Biochemist: What is the target?

Structural biologist: A sigma factor-like helix-turn-helix DNA-binding protein from Demequina, possibly just one domain of it. The site is mostly helical, mixing nonpolar side chains with charged ones.

Biochemist: Here is the target sequence: MSARTRMLHAVLREHGRDLYARALLLTGDDAAAADLVERALATGLGRGHLPETAEEADARVRDALHRAFRGPRGDEPPLPDLDDAAADGAVGGDPDIRVSLRLLPQRERVAIVLRYVDGLAATAIARQLDAPLKAVRADLEAGARTLTEARPDLRIDVDDAVEGGMEEALAVTLDGAR

And the starting minibinder, of 69 residues: MSREELLERTEEYFEELYERLDSISEEDRREFIELFIILRYLLRHGDEDDDDDIAYFFEEFEELFYRLR

Predicted structure:
Amino acid sequence: MSARTRMLHAVLREHGRDLYARALLLTGDDAAAADLVERALATGLGRGHLPETAEEADARVRDALHRAFRGPRGDEPPLPDLDDAAADGAVGGDPDIRVSLRLLPQRERVAIVLRYVDGLAATAIARQLDAPLKAVRADLEAGARTLTEARPDLRIDVDDAVEGGMEEALAVTLDGAR
Amino acid sequence: MSREELLERTEEYFEELYERLDSISEEDRREFIELFIILRYLLRHGDEDDDDDIAYFFEEFEELFYRLR
Repeated sequence: MSARTRMLHAVLREHGRDLYARALLLTGDDAAAADLVERALATGLGRGHLPETAEEADARVRDALHRAFRGPRGDEPPLPDLDDAAADGAVGGDPDIRVSLRLLPQRERVAIVLRYVDGLAATAIARQLDAPLKAVRADLEAGARTLTEARPDLRIDVDDAVEGGMEEALAVTLDGAR
Repeated sequence: MSREELLERTEEYFEELYERLDSISEEDRREFIELFIILRYLLRHGDEDDDDDIAYFFEEFEELFYRLR
């Protein structure tokens, strides 16, 4: 087994559930989530020197996952409301938030997930996505406005979406959920 | 079996169970999806040295598929 294949296997064994759950949260579809994780693995592990640990590899793959979702294929408008409301909600996280995220275009959706699930501020989001800060701030504002109108029960404040958050992600632990 | 045939078979197995993924236990669903991702990655992005690994993971995936179908 090659060093690359060993690292691939280690990443999926140790972090695959979380990578897949994030991909499912973003895409809302098991097949699309699997494709997104595959692309993230190809990008994160297919260039340069291999990471020394599965933790380092996971960080690269997770960044690649968010960038791939946001990228050119991620510029498409939100899909129509298909029967994915009956999709694997138990796998991709809270079904209510996943339905609401489907209202957002992919760039707004990934920005909102990084802001409210990972707790990142706009500057940190822009660095992670390798995207202009102005674009990230616009995506957060637009996404937050849409969610505020569609789901006032979430109590999302548009100014807080754009100006709040942290410069570093919450720790990758269960107590970092909020 | 060629890599192209293995890839086609791998995708057919996934598509057959896709409509029932909600009815499968979370543990089995996770394992099925992980093997699918590993196998499709090796078949589509792997190199010529991956044939033994492809065969290993395809056997695991096929065995799991028949247990779950």

Structural biologist: Every structure we discuss, and every gain, loss or tie, is estimated by computation rather than measured.

Biochemist: Binder Arg30 lies against target Arg17. With Arg30Met, would the binder hold on more firmly?

Structural biologist: More firmly, the prediction says. Methionine packs against Arg17 and also reaches target Tyr20. It probably helps by removing repulsion between positive charges while keeping a long chain for packing. This mutant becomes the running best.

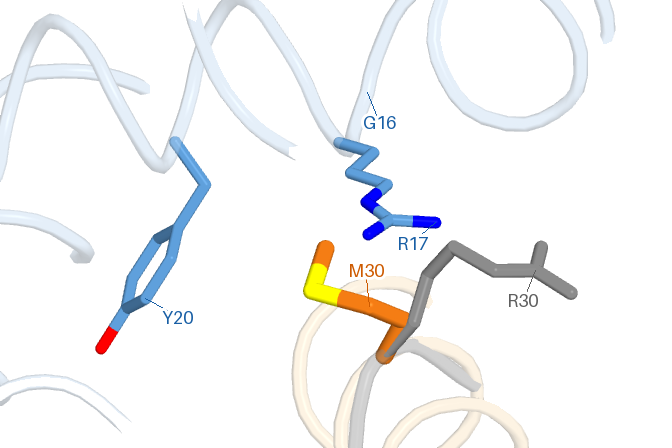
Arg30Met near target Gly16, Arg17 and Tyr20, with the old binder overlaid on the new pose, the old side chain gray, the new one orange and target residues blue. The close-ups each come from a single predicted structure, whose polar contacts are dashed; the text counts only contacts that most of the models share.

Biochemist: Binder Glu31 has no steady contact with the target. Does binding get better or worse with Glu31Asp?

Structural biologist: Most likely neither, by the calculation. Aspartate keeps the charge and makes no lasting contact either, so the running best stands.

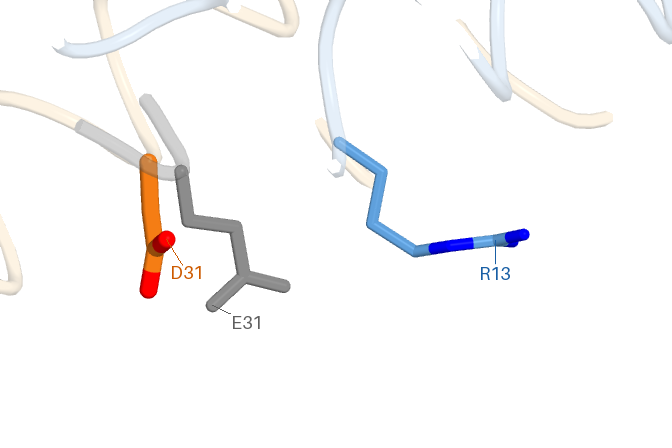
Glu31Asp, shown with target Arg13.

Biochemist: In the running best, Glu26 only grazes target Arg17. What does Glu26Lys do to engagement?

Structural biologist: It is predicted to weaken it. Lysine also just brushes Arg17, but charges act at a distance, so attraction has probably turned into repulsion. We keep glutamate.

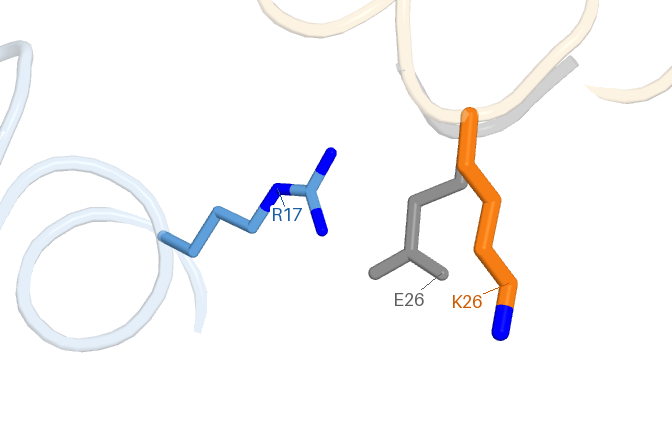
Glu26Lys beside target Arg17.

Biochemist: Binder Asp53 packs against target Met1 and Thr5, and hydrogen-bonds to Thr5 and the Ser2 backbone. Is Asp53Met deleterious?

Structural biologist: No, it is computed to be neutral, and isn't adopted. Methionine retains only the Met1 contact. Binder Leu42 and Asp50 pick up contacts with target Thr5, which may compensate.

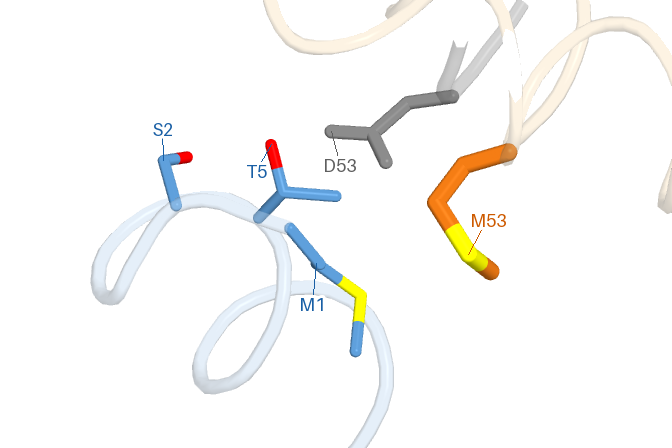
Asp53Met with target Met1, Ser2 and Thr5.

Biochemist: Binder Phe36 rests on target Ala34. Should Phe36Asp be avoided?

Structural biologist: Yes, predicted binding drops. Aspartate hardly reaches Ala34, and binder Arg40 loses its salt bridges to target Asp35 and Glu38. A short, charged group seems a poor cover for alanine's methyl group.

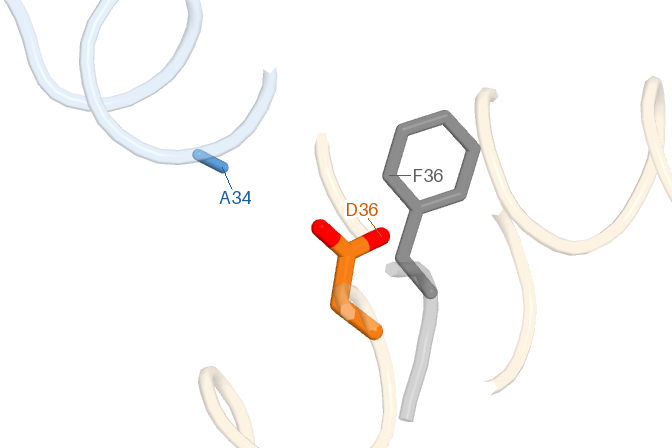
Phe36Asp next to target Ala34.

Biochemist: Back to binder Glu26, with its glancing contact to target Arg17. Would Glu26Asp give a firmer hold?

Structural biologist: No, the modelled hold is about as firm as before, although aspartate forms a salt bridge with Arg17. Given the lysine mutant, charge appears to matter more here than length. Glutamate stays.

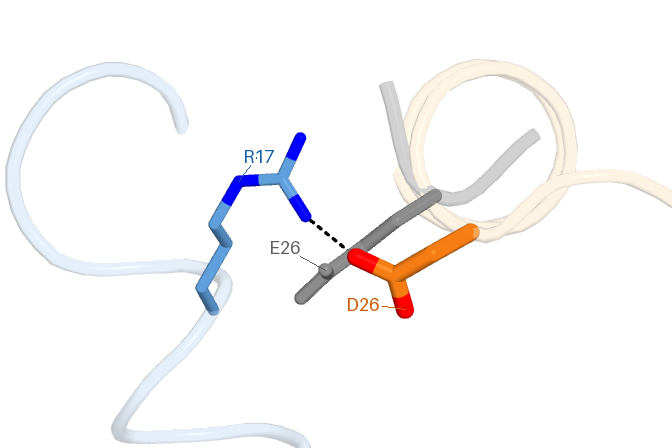
Glu26Asp beside target Arg17.

Biochemist: Is binding better or worse with Phe36Met, replacing the ring that sits on target Ala34?

Structural biologist: Worse, the prediction suggests. Methionine scarcely touches Ala34. Since it fails to match phenylalanine despite being nonpolar, the ring's broad, rigid face is probably what suits this spot.

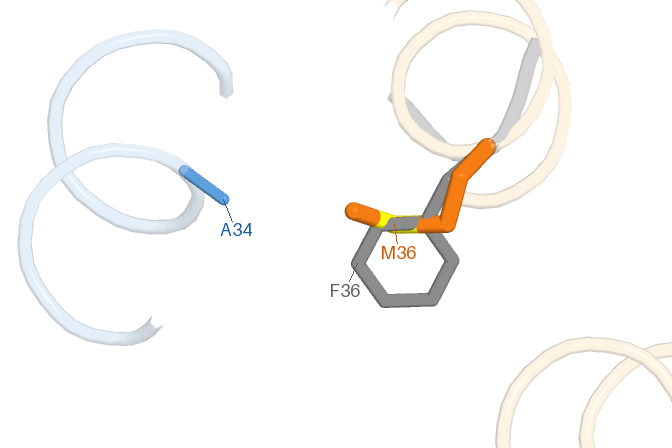
Phe36Met next to target Ala34.

Biochemist: Binder Arg40 forms salt bridges with target Asp35 and Glu38, and packs against the latter. What follows from Arg40Tyr?

Structural biologist: Weaker engagement is expected. Tyrosine still leans on Glu38, but the salt bridges vanish, and binder Ile38 loses touch with target His9. This acidic patch apparently needs a positive partner as well as packing.

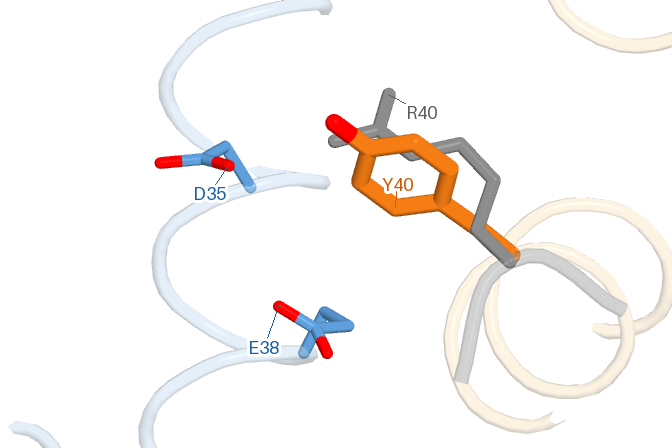
Arg40Tyr facing target Asp35 and Glu38.

Biochemist: Is Asp53Leu harmful, given the aspartate's contacts with target Met1, Ser2 and Thr5?

Structural biologist: No, it is neutral in the model. Like methionine, leucine touches only Met1, while some packing shifts elsewhere. The aspartate's hydrogen bonds seem dispensable, but nothing is gained, so it remains.

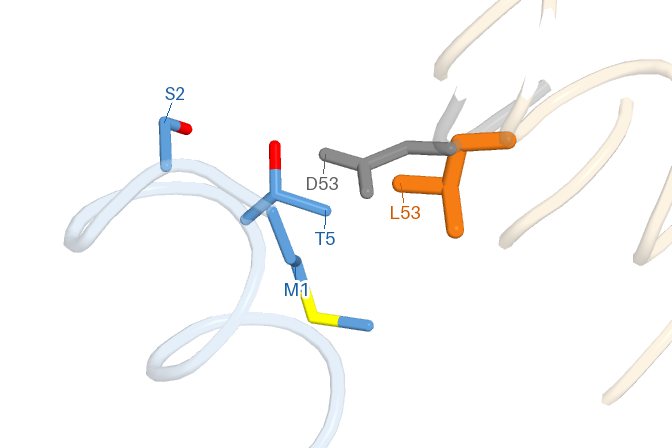
Asp53Leu with target Met1, Ser2 and Thr5.

Biochemist: Binder Ile37 nestles among target Leu12, Ala34, Val37 and Glu38. Is Ile37Trp one to avoid?

Structural biologist: Yes, predicted binding falls steeply. Tryptophan gives up Glu38, yet reaches target Gly16 and Tyr20 and hydrogen-bonds to the Ala34 backbone. The added contacts don't explain the loss, though the ring may be too bulky to seat well.

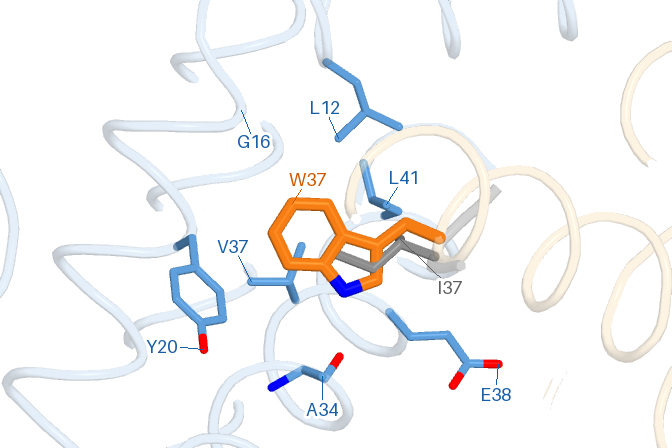
Ile37Trp among target Leu12, Gly16, Tyr20, Ala34, Val37, Glu38 and Leu41.

Biochemist: Binder Phe57 covers target Met1, Thr5 and His9. Would the grip be firmer with Phe57Leu?

Structural biologist: No, it is modelled as less firm. Of those partners, leucine keeps only His9, and binder Ile37 slips off target Leu12. The smaller side chain probably can't span the same stretch of surface.

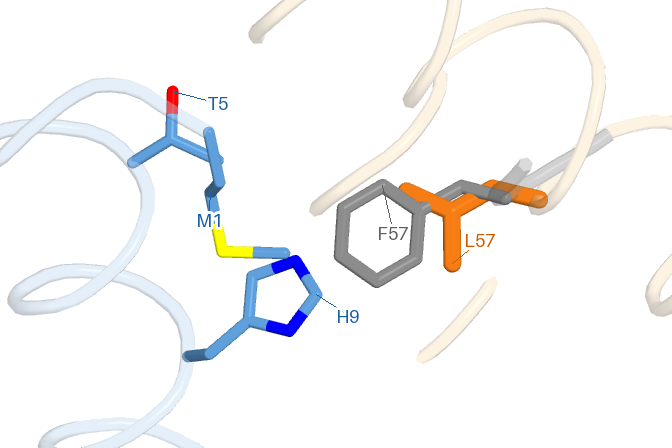
Phe57Leu with target Met1, Thr5 and His9.

Biochemist: Binder Tyr18 hydrogen-bonds to target Asp29 and packs against Asp30 and Ala31. Is Tyr18Phe better or worse?

Structural biologist: Neither, going by the prediction, so tyrosine stays. Phenylalanine lacks the hydroxyl and touches only Asp30. The lost hydrogen bond may be worth little because water competes for the same groups.

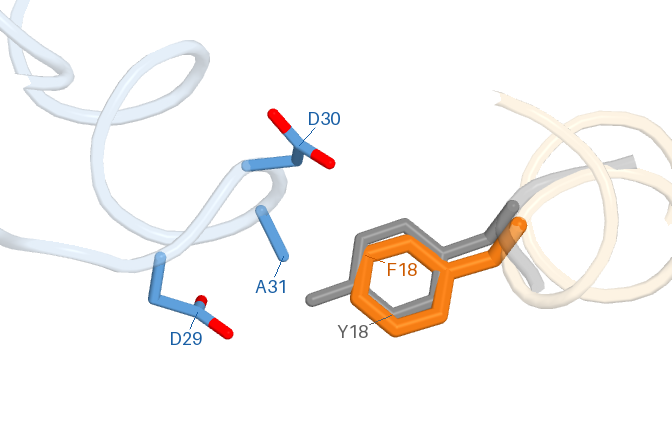
Tyr18Phe near target Asp29, Asp30 and Ala31.

Biochemist: Binder Arg44 makes a salt bridge with target Glu38. What do you expect from Arg44Gly?

Structural biologist: The model points to weaker engagement. Glycine makes no steady contact, and binder Ile37 loses target Leu12. The missing charge pair is a likely cause, though glycine may also loosen the binder's helix.

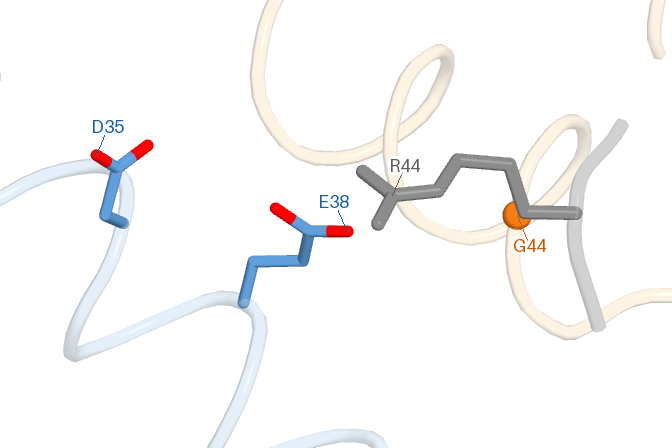
Arg44Gly opposite target Asp35 and Glu38.

Biochemist: Binder Tyr41 lies against target Leu8, Leu41 and Ala42. Is Tyr41Val deleterious?

Structural biologist: No, it is predicted to be advantageous. Valine keeps both leucines and trades Ala42 for target Glu38. A compact, nonpolar side chain may fit here more comfortably than a large ring with a hydroxyl. Arg30Met/Tyr41Val is now the running best.

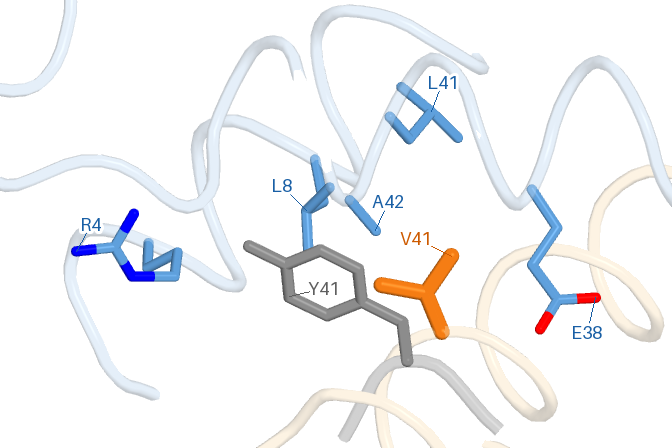
Tyr41Val among target Arg4, Leu8, Glu38, Leu41 and Ala42.

Biochemist: In that design, binder Ile37 still touches target Leu12, Ala34, Val37 and Glu38. Should we steer clear of Ile37Thr?

Structural biologist: Yes, computed binding declines. Threonine hydrogen-bonds to target Tyr20 but packs only against Leu12, and binder Phe14 and Leu21 lose their contacts too. It is probably too small and polar for this largely greasy pocket.

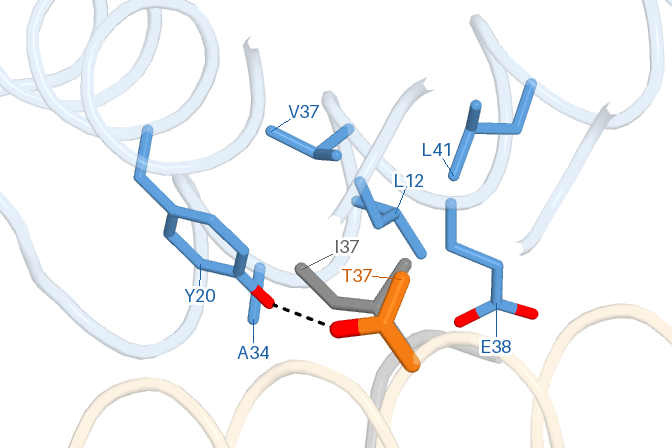
Ile37Thr among target Leu12, Tyr20, Ala34, Val37, Glu38 and Leu41.

Biochemist: Binder Phe14 sits on target Ala31. Would Phe14Leu hold the target more firmly?

Structural biologist: No, about as firmly, according to the model. Leucine has no steady contact, and binder Tyr18 also comes away from target Asp29, Asp30 and Ala31. That edge of the interface seems to contribute little. The running best is unchanged.

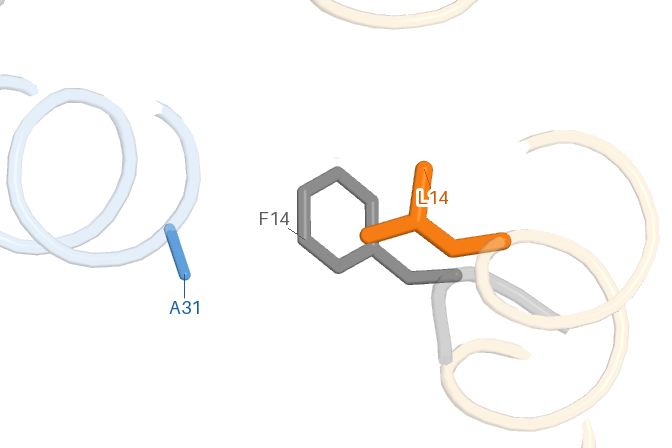
Phe14Leu near target Ala31.

Biochemist: Does binding improve or worsen with Ile37Phe, in the pocket of target Leu12, Ala34, Val37 and Glu38?

Structural biologist: It is predicted to be far worse. The ring adds target Tyr20 and Leu41 but loses Glu38, while binder Phe14 and Tyr18 leave target Ala31. As with tryptophan, the extra bulk may force a poorer fit.

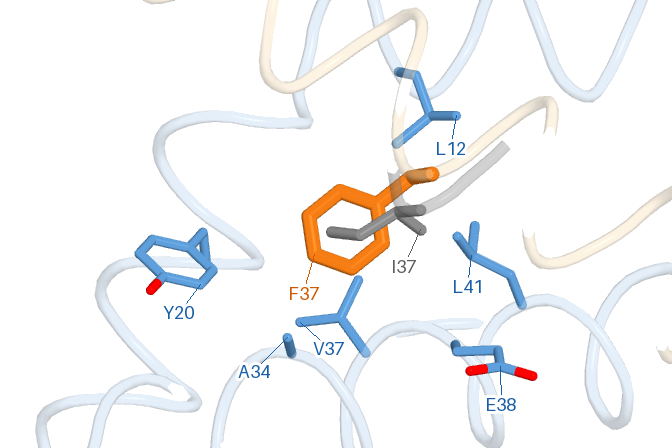
Ile37Phe among target Leu12, Tyr20, Ala34, Val37, Glu38 and Leu41.

Biochemist: Which design comes out best overall?

Structural biologist: Arg30Met/Tyr41Val, which is predicted to bind far better than the start, with a confidently modelled interface. Its sequence is: MSREELLERTEEYFEELYERLDSISEEDRMEFIELFIILRVLLRHGDEDDDDDIAYFFEEFEELFYRLR

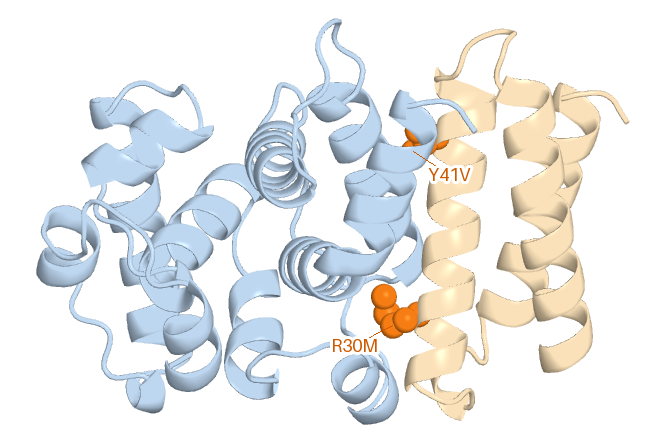
The whole final complex, with the target pale blue, the binder pale orange and the side chains that differ from the start as orange spheres.

Biochemist: So what does this target want from a binder?

Structural biologist: The predictions favor a closely fitted nonpolar core along the binder's second helix. That means isoleucine at 37 against target Leu12, Ala34 and Val37, compact valine at 41 against target Leu8 and Leu41, and methionine at 30 across target Arg17 and Tyr20. Phenylalanine is preferred at binder position 36, over target Ala34, and at 57 in the third helix, over target Met1, Thr5 and His9.

Around that core, they favor complementary charge: binder arginines at 40 and 44 for the target's Asp35 and Glu38 patch, and an acidic residue at 26 near target Arg17. Binder positions 14, 18, 31 and 53 tolerate the changes tried.

They argue against positive charge near target Arg17, against giving up the binder's Phe36, Phe57, Arg40 or Arg44, and against a small polar residue at 37. Above all, they disfavor an aromatic ring at 37, however much extra surface it touches.